# Substitutions in a minibinder against a bacterial stress protein

A glycine lay in a β-strand at the binding site of the target, a bacterial stress protein. It had no side chain to cover its backbone, and its neighbours included leucine and isoleucine residues and several polar loops. Every structure and binding outcome described here was computed, and none was measured.

Target sequence: MAMQLSKGERFNISQEAPGIKKMAIALGWQVTEAGQSYEIDVSAFMLGADGKIPNDQYFIFYNNLQSFDSSVLQTIPEKNNPNQENKTIYGIILQRVNPEIEEITFVVTIHEADKINANFSNIKNAFIKISDLDTKSELVRYELKENFSRETAVEFGRLYRKNGEWRFQAVGAGYQAGLQSFVDKYCS

Starting minibinder, 90 residues: SKEERVEELFEEVMELMENLSPELQEYFEKNTIEMLEALESDEYKIAFLESLLYMLQNIPPGMPDEIIEFSFMIIMFKYEGVAEEERAAQ

Here is the predicted structure of the unmutated complex.
């Protein structure tokens, strides 16, 4: 059984899955009928020690599906369907991750939320799960049970390395912000 | 129709797979067919095939086979989960 995390808890992937080479990170959600029209953007930011991406190709999103070092790939975005679970998969080849990268953070935003009066009240059963891609064994998950009724963006979780070991932290931080705010934070 | 769209996409995908190394072509074709057998709805079959088509159309020249296979593996991982959900919903 996969380890279930609460907000803020950490999981040592390298210790719990020694020898892991490839991760699959699934970010998933369902929408209400009202949320069917939302455009949900899933983003990964690969950050160096200064908390910034080294260049634009370390920002993985709908318009850049592969990191500069070819260590992180994302599935293409799809339209929300209220009758099913929607998800984006990030794949990571751990030994290919550029040594200057200390952290990979995963953010979900609603495109043009202000213009359409959208928020996370119409997004439910959201989660982030990490699996070993080779064995397909699920290692750890965080299901977002927090009330995000006014928020337009949520940072789901982050992968980071400490003493040569990869770890995951459940974050679950909600914001009244758009993707550009995260770009401003991580890309400048 | 959605059935016709599935067939059109399948033909396009199989044609592009002919450009892969023989080992990757065999592996990708087998697993694509198995996935289409596992997925029940034509809507999911279309989404799966569109993901493969996009990936195959956007392979940069000289991309190592390891990375091409990795791209395929994450698509397969996603749709294996979709197929499980379809079965659970019945």
């Amino acid at each position: 059984m996969a380890m279930q995390l609460s907000k803020g808890e950490r999981f040592n992937i390298s210790q719990e899955a020694p020898g892991i080479k490839k991760m699959a990170i699934a970010l998933g959600w369902q929408v209400t009928e009202a949320g069917q029209s939302y455009e949900i953007d899933v983003s990964a930011f690969m950050l160096g020690a200064d908390g910034k991406i080294p260049n634009d190709q370390y920002f993985i999103f709908y318009n850049n599906l592969q990191s500069f070092d070819s260590s992180v790939l994302q599935t293409i975005p799809e339209k929300n369907n209220p009758n099913q679970e929607n998800k984006t998969i990030y794949g990571i080849i751990l030994q290919r991750v550029n040594p200057e990268i200390e952290e990979i953070t995963f953010v979900v935003t609603i495109h043009e939320a202000d213009k359409i009066n959208a928020n996370f009240s119409n997004i439910k059963n959201a989660f982030i799960k990490i699996s070993d891609l080779d064995t397909k064994s699920e290692l750890v998950r965080y299901e977002l049970k927090e009330n995000f009724s006014r928020e337009t963006a949520v940072e789901f979780g982050r992968l980071y390395r400490k003493n040569g070991e990869w770890r995951f932290q459940a974050v679950g931080a909600g914001y009244q912000a758009g993707l550009q705010s995260f770009v401003d934070k991580y890309c400048s | 129709s959605k059935e016709e769209r599935v067939e059109e996409l399948f033909e396009e995908v199989m044609e592009l797979m002919e450009n892969l190394s023989p080992e990757l072509q065999e592996y990708f074709e087998k697993n694509t067919i198995e996935m289409l057998e596992a997925l029940e709805s034509d809507e999911y079959k279309i989404a799966f095939l569109e993901s493969l088509l996009y990936m195959l159309q956007n392979i940069p020249p000289g991309m190592p086979d390891e990375i091409i296979e990795f791209s395929f593996m994450i698509i397969m991982f996603k749709y294996e989960g979709v197929a499980e959900e379809e079965r659970a919903a019945q």

The binder's fourth helix formed most of the starting interface. Its F70 lay over that glycine, target G91, with I74, F77 and K78 following along the same face. On the third helix, binder S51 and Y54 met target I76. This design was the initial reference, the best so far, on which substitutions were made and against which they were judged.

## E66Y, E80D and E85H

Predicted affinity following these fourth-helix substitutions turned out lower. Binder Y66 gained a hydrogen bond to target R96, and D80 kept the salt bridge to target K136. Binder H85 escaped the like charge of target E85 but gave up the salt bridge to target K87. That loss, with others on the third helix, may have outweighed the gain.

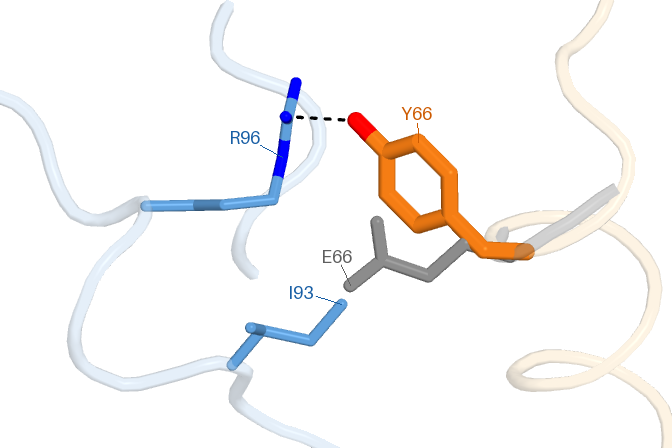
E66Y beside target I93 and R96, with the old side chain in gray, the new one in orange and target residues in blue. Each close-up shows one of several predicted models, with close polar atoms joined by dashes; the text goes by what most predictions agree on, which may be fewer bonds.

## E50A, I74P and Y79F

Once these substitutions were made, the modelled interaction was undermined. Binder I74 had rested against target L73, Q74 and T75, whereas proline only grazed the surface and probably strained the helix. F79 lacked the hydroxyl for the former hydrogen bond to target E78. Binder position 50 stayed peripheral.

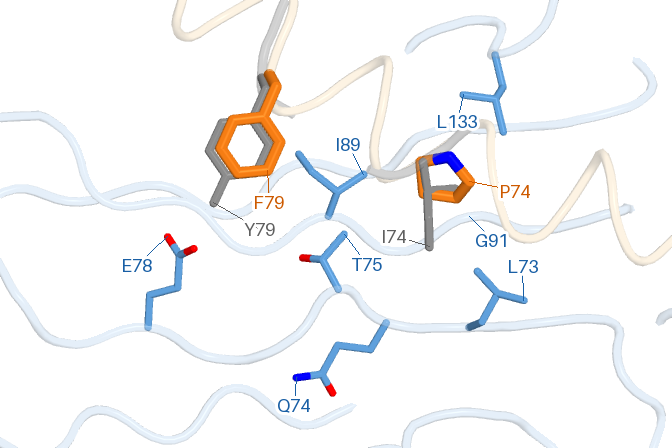
I74P and Y79F with target L73, Q74, T75 and E78.

## S51K, E66D and I74R

Checked in silico, this design looked like a large downgrade. It could not be placed reliably on the target, so no new contacts explained the result. Arginine at binder position 74 would have brought a long, charged side chain into largely nonpolar surroundings, and K51 might have crowded target I76.

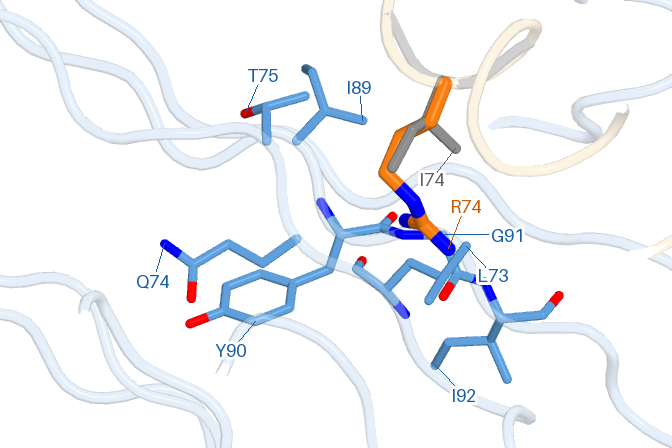
I74R laid onto the earlier design's pose, with target L73, T75, I89 and G91.

## Y44E, A47P, F77V and E85Q

Computed affinity following these substitutions was lower. The ring of binder F77 had spanned target A24, I89, S131 and L133, of which the shorter valine reached only I89. The hydrogen bond from binder position 44 to target Q84 disappeared, as did the salt bridge from position 85 to target K87. Proline may also have disturbed the third helix.

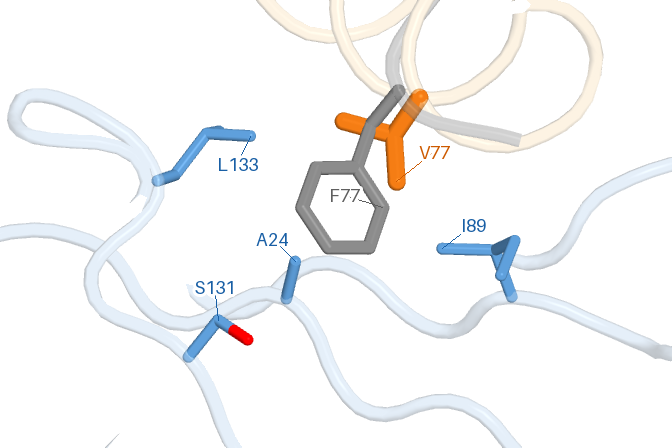
F77V with target A24, I89, S131 and L133.

## S51V, F70M, K78I and Y79W

With these substitutions in place, the predicted interaction was severely weakened. Binder K78 had formed a salt bridge with target E78 and a hydrogen bond to the backbone of target K87. Isoleucine could supply neither and touched only target I89. Binder W79 and V51 lost hold of target E78 and I76, respectively, while M70 kept most of the phenylalanine's contacts.

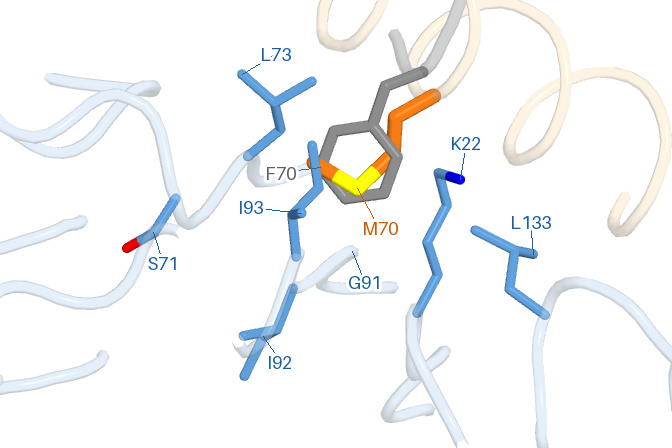
F70M with target K22, L73, G91, I93 and L133.

## A47N, M63S, I75L and Y79N

In silico, this combination was a large step down, and its binding geometry was uncertain. Of the replaced residues, only Y79 had made a firm contact, a hydrogen bond to target E78 that asparagine was probably too short to keep. The old contacts did not explain a decline of this size.

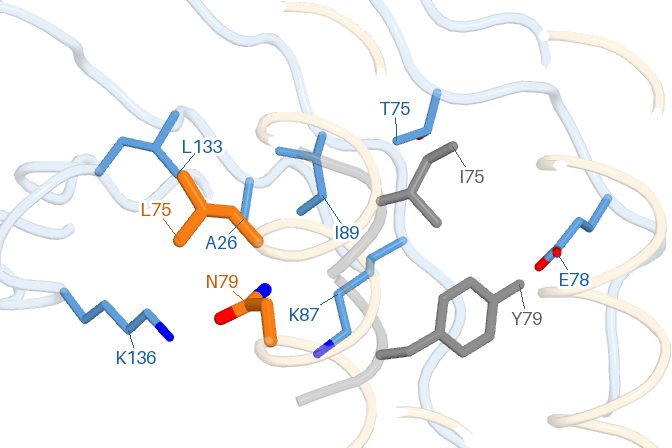
Y79N and I75L laid onto the earlier design's pose, with target T75, E78, K87 and I89.

## Y44N, P60K and M63Q

Predicted affinity following these substitutions turned out higher, and the design became the reference. In the loop before the fourth helix, the amide of binder Q63 hydrogen-bonded to target Q66, which methionine had only brushed. Binder K60 approached the same residue, and E66 gained a salt bridge to target R96. These polar gains apparently outweighed the loss of the tyrosine's contacts with target Q84.

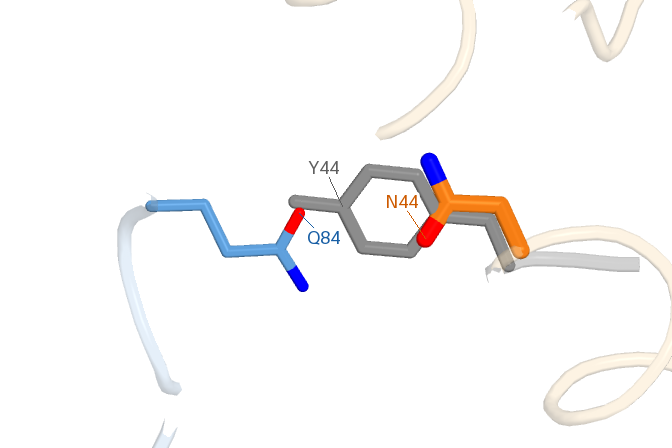
Y44N beside target Q84.

## Q63Y, F70W, I75Y and K78S

Once these substitutions were made, the computed interaction was greatly undermined. Binder W70 spread onto target S71 and V72 but left target L133, and Y75 added little. Serine fell short of the lysine's partners, target E78 and K87. The recently gained bonds to target Q66 and R96 also vanished, suggesting that extra aromatic bulk could not replace polar anchoring.

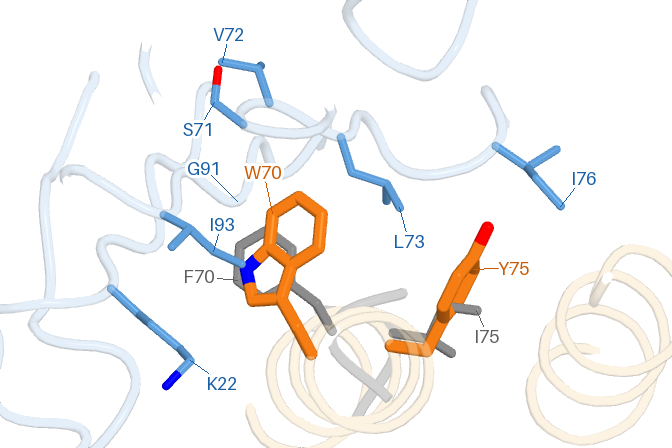
F70W and I75Y with target S71, V72, L73, I76 and G91.

## K60Y, E66Y, I67L and G81Y

Checked computationally, this design looked like a downgrade. Binder Y81 reached target K87 and K129, and L67 shifted from target R96 toward target L73. Binder Y66 exchanged the salt bridge with target R96 for a hydrogen bond and packing, while Q63 lost its bond to target Q66. The added surface may have been worth less than those pairings.

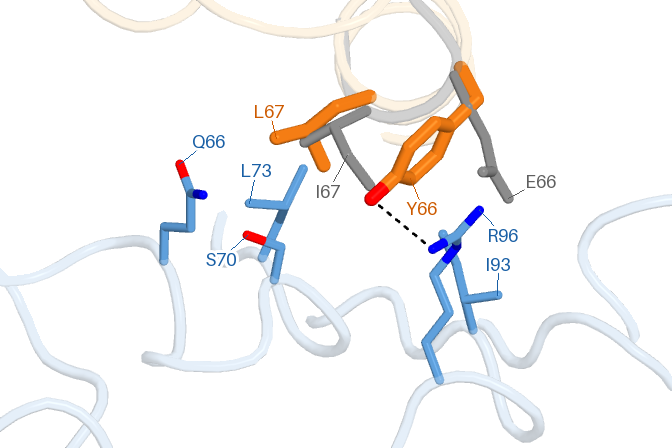
I67L and E66Y with target Q66, S70, L73, I93 and R96.

## E8R, K60P, M73Q and K78Y

Modelled affinity following these substitutions was lower. Binder Q73 added hydrogen bonds to target K22 and D134. Binder Y78 lay against target I76, K87 and I89 but carried no charge to pair with target E78, which also lost its bond from binder Y79. Leaving that carboxylate without these partners was a plausible cost. Binder R8 and P60 made little or no contact.

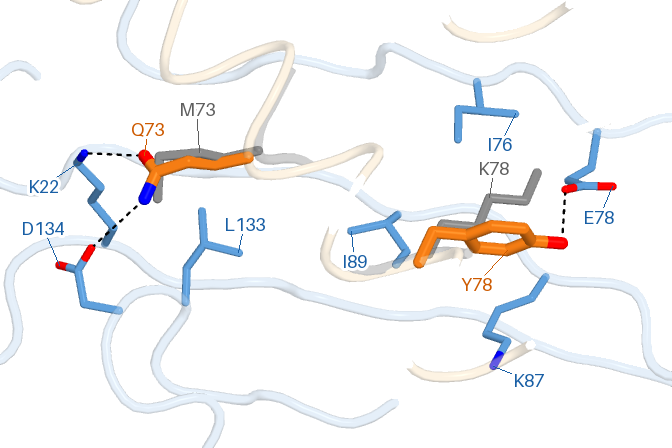
K78Y and M73Q with target K22, E78, K87, I89 and D134.

## I67V, F77Y and V82T

With these substitutions made, the predicted interaction stayed about as in the reference, which was retained. Binder V67 still met target S70 and R96. The ring of Y77 kept most of its packing, and the new hydroxyls of Y77 and T82 bonded to target S131 and K87, respectively. Those bonds may only have repaid the cost of displacing water.

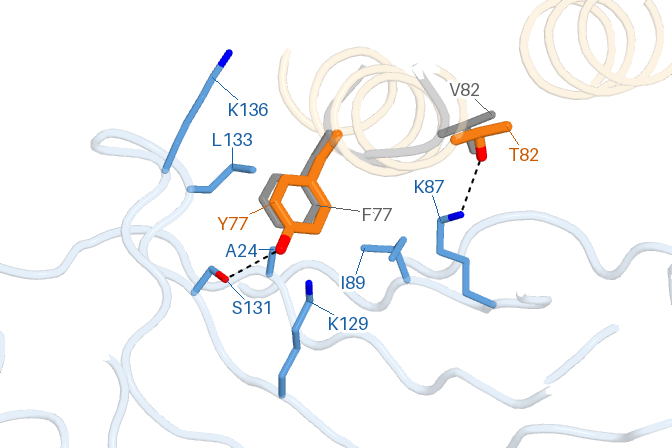
F77Y and V82T with target A24, K87, I89 and S131.

## I67T, F70W, I74W and F77I

In silico, this design was a major downgrade, and no dependable arrangement of the complex emerged. Tryptophans on successive helical turns may have been too bulky to fit together over target L73 and G91. The design also made binder position 67 more polar and removed the ring at 77, so the cause remained unresolved.

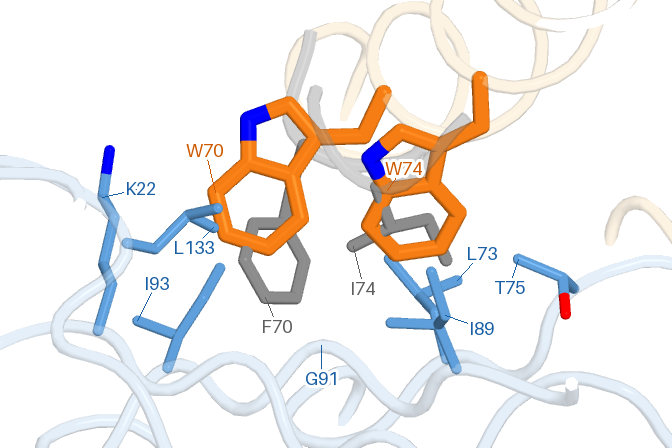
F70W and I74W with target L73, T75, I89, G91 and I93.

## I67V, F70A, F77Y and V82T

Predicted affinity following these substitutions turned out higher, and all were carried into the new reference. Binder A70 kept only target I93 from the phenylalanine's broad footprint, but its neighbours gained contacts: E66 with target I93, V67 with target L73, M73 with target D134 and I74 with target I89. The hydrogen bonds from binder Y77 and T82 formed again.

The other three substitutions had been about neutral together, so the comparison pointed to F70A in this background. Alanine favors helices, and its small size may have let the whole helix settle more snugly against the strands.

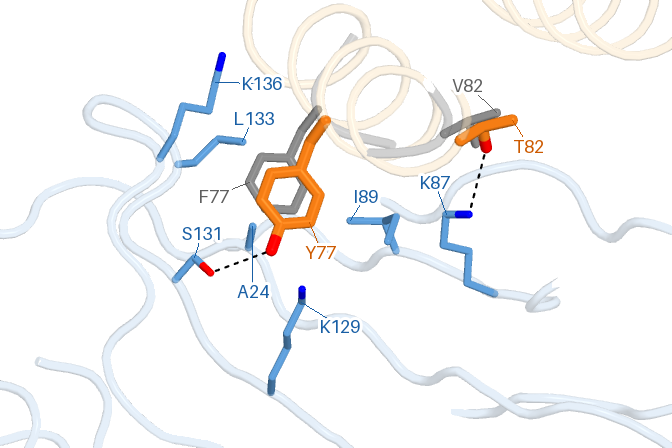
F77Y and V82T with target K87, I89, S131 and L133.

## K60P, Q63M, A70H and K78Y

Once these substitutions were made, the modelled interaction was sharply weakened. Restoring the original loop residues removed the packing and hydrogen bond at target Q66. Binder H70 reached target L73, G91 and I92, but V67 lost target L73, consistent with renewed crowding. Binder Y78 offered target E78 a hydrogen bond in place of a salt bridge.

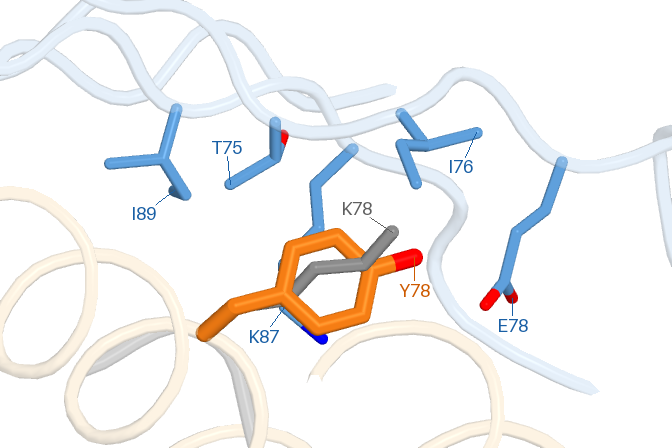
K78Y with target T75, I76, E78, K87 and I89.

## E43D, Y54R, I74M and E80Q

Checked in silico, this set looked like a downgrade. Binder R54 kept target I76 but lost the tyrosine's contact with target L65, and neutral Q80 surrendered the salt bridge to target K136. Binder M74 extended to target Y90 and G91 while leaving target L133. Any of these changes could have contributed, whereas binder D43 remained off the interface.

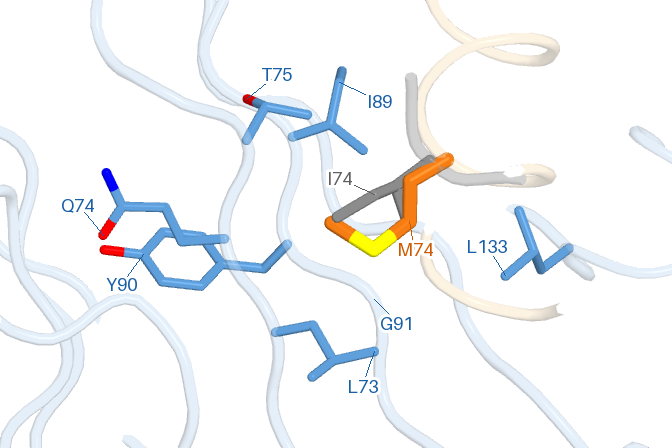
I74M with target L73, I89, Y90, G91 and L133.

## K60I, M73V and K78L

Computed affinity following these substitutions was much lower. Binder L78 preserved the lysine's packing against target T75, K87 and I89 but lost its salt bridge and hydrogen bond, suggesting that the charged tip mattered. Binder I60 also withdrew from target Q66, V73 no longer reached target D134, and Y77 packed less extensively.

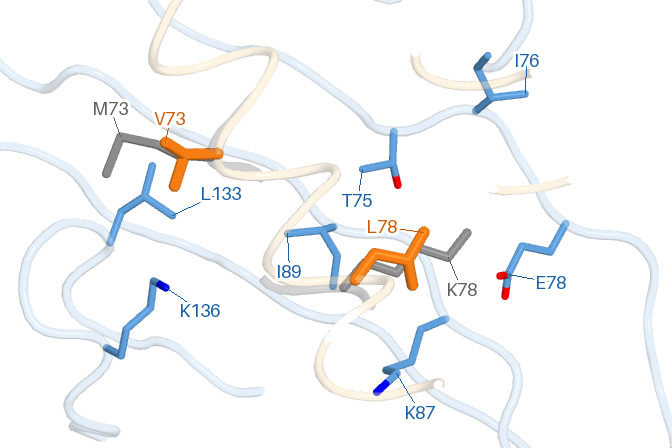
K78L and M73V with target T75, E78, K87, I89 and L133.

## K2L, E40L, Q57E and Q63E

After these substitutions, the predicted interaction was essentially preserved, and the reference was kept. Binder positions 2, 40 and 57 had no lasting contact before or after. Binder E63 maintained the hydrogen bond to target Q66, probably because glutamate matches glutamine in length and can also accept such a bond.

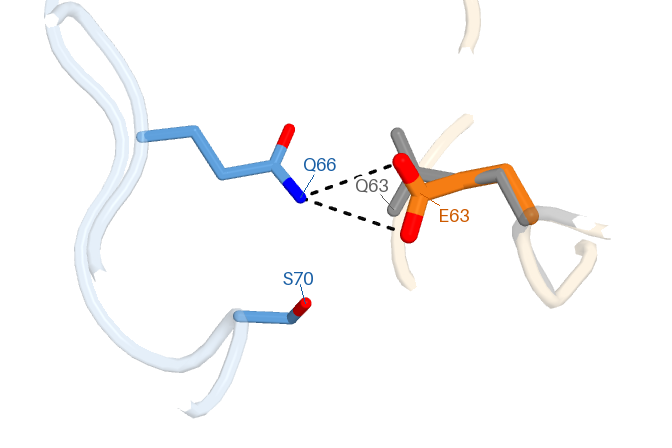
Q63E with target Q66 and S70.

## S51M, I74F, Y77R and K78Q

Checked computationally, this design looked like a large downgrade. The binder shifted on the target, and although M51 and F74 made broader contacts, Q63 lost its bond to target Q66. Binder R77 left target A24, I89 and S131 and brought its positive charge near target K136. Binder Q78 retained only target I89. Repulsion and lost anchoring probably outweighed the added packing.

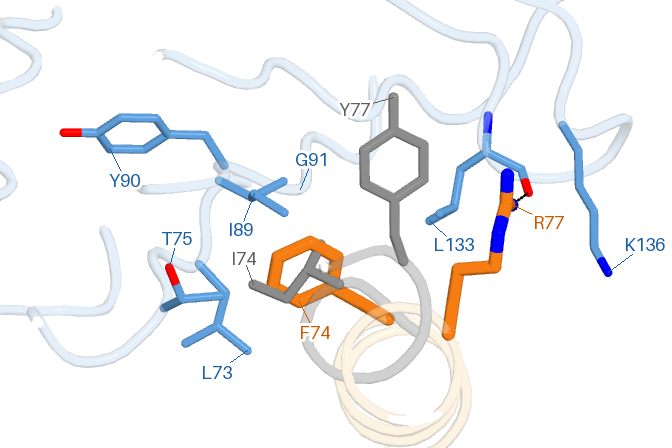
I74F and Y77R with target L73, I89, G91, L133 and K136.

## Y44N, P60K, M63Q, I67V, F70A, F77Y and V82T combined

The best design overall carried these seven substitutions. It was predicted to bind far better than the starting design, and its interface was modelled with confidence.

Final sequence: SKEERVEELFEEVMELMENLSPELQEYFEKNTIEMLEALESDENKIAFLESLLYMLQNIKPGQPDEVIEASFMIIMYKYEGTAEEERAAQ

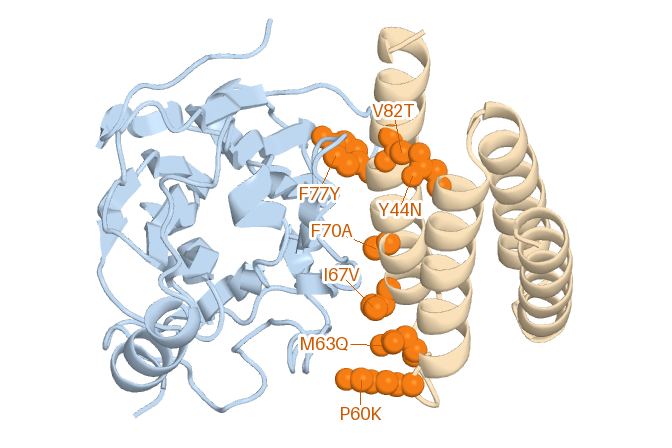
The whole final complex, with the target in pale blue, the binder in pale orange and side chains that differ from the start as orange spheres.

## What the predictions favored

The predictions favored a helix with a closely fitting nonpolar face: valine or isoleucine at binder position 67, a small alanine at 70, isoleucine at 74 against target L73 and I89, and an aromatic ring at 77 over target A24 and L133. Binder M73 and Y54 extended the packing to either side.

Polar partners surrounded this face. Binder K78 engaged target E78 and the backbone of target K87, binder E66 and E80 paired with target R96 and K136, and glutamine or glutamate at binder position 63 bonded to target Q66, with binder K60 alongside.

Every design that replaced binder I74 or K78 fared worse, although each also carried other substitutions. With that caveat, the predictions argued against removing the charge at 78, adding bulk at 70 or 74, putting proline in the contacting helices, placing arginine on the nonpolar face, and trading salt bridges for more packing.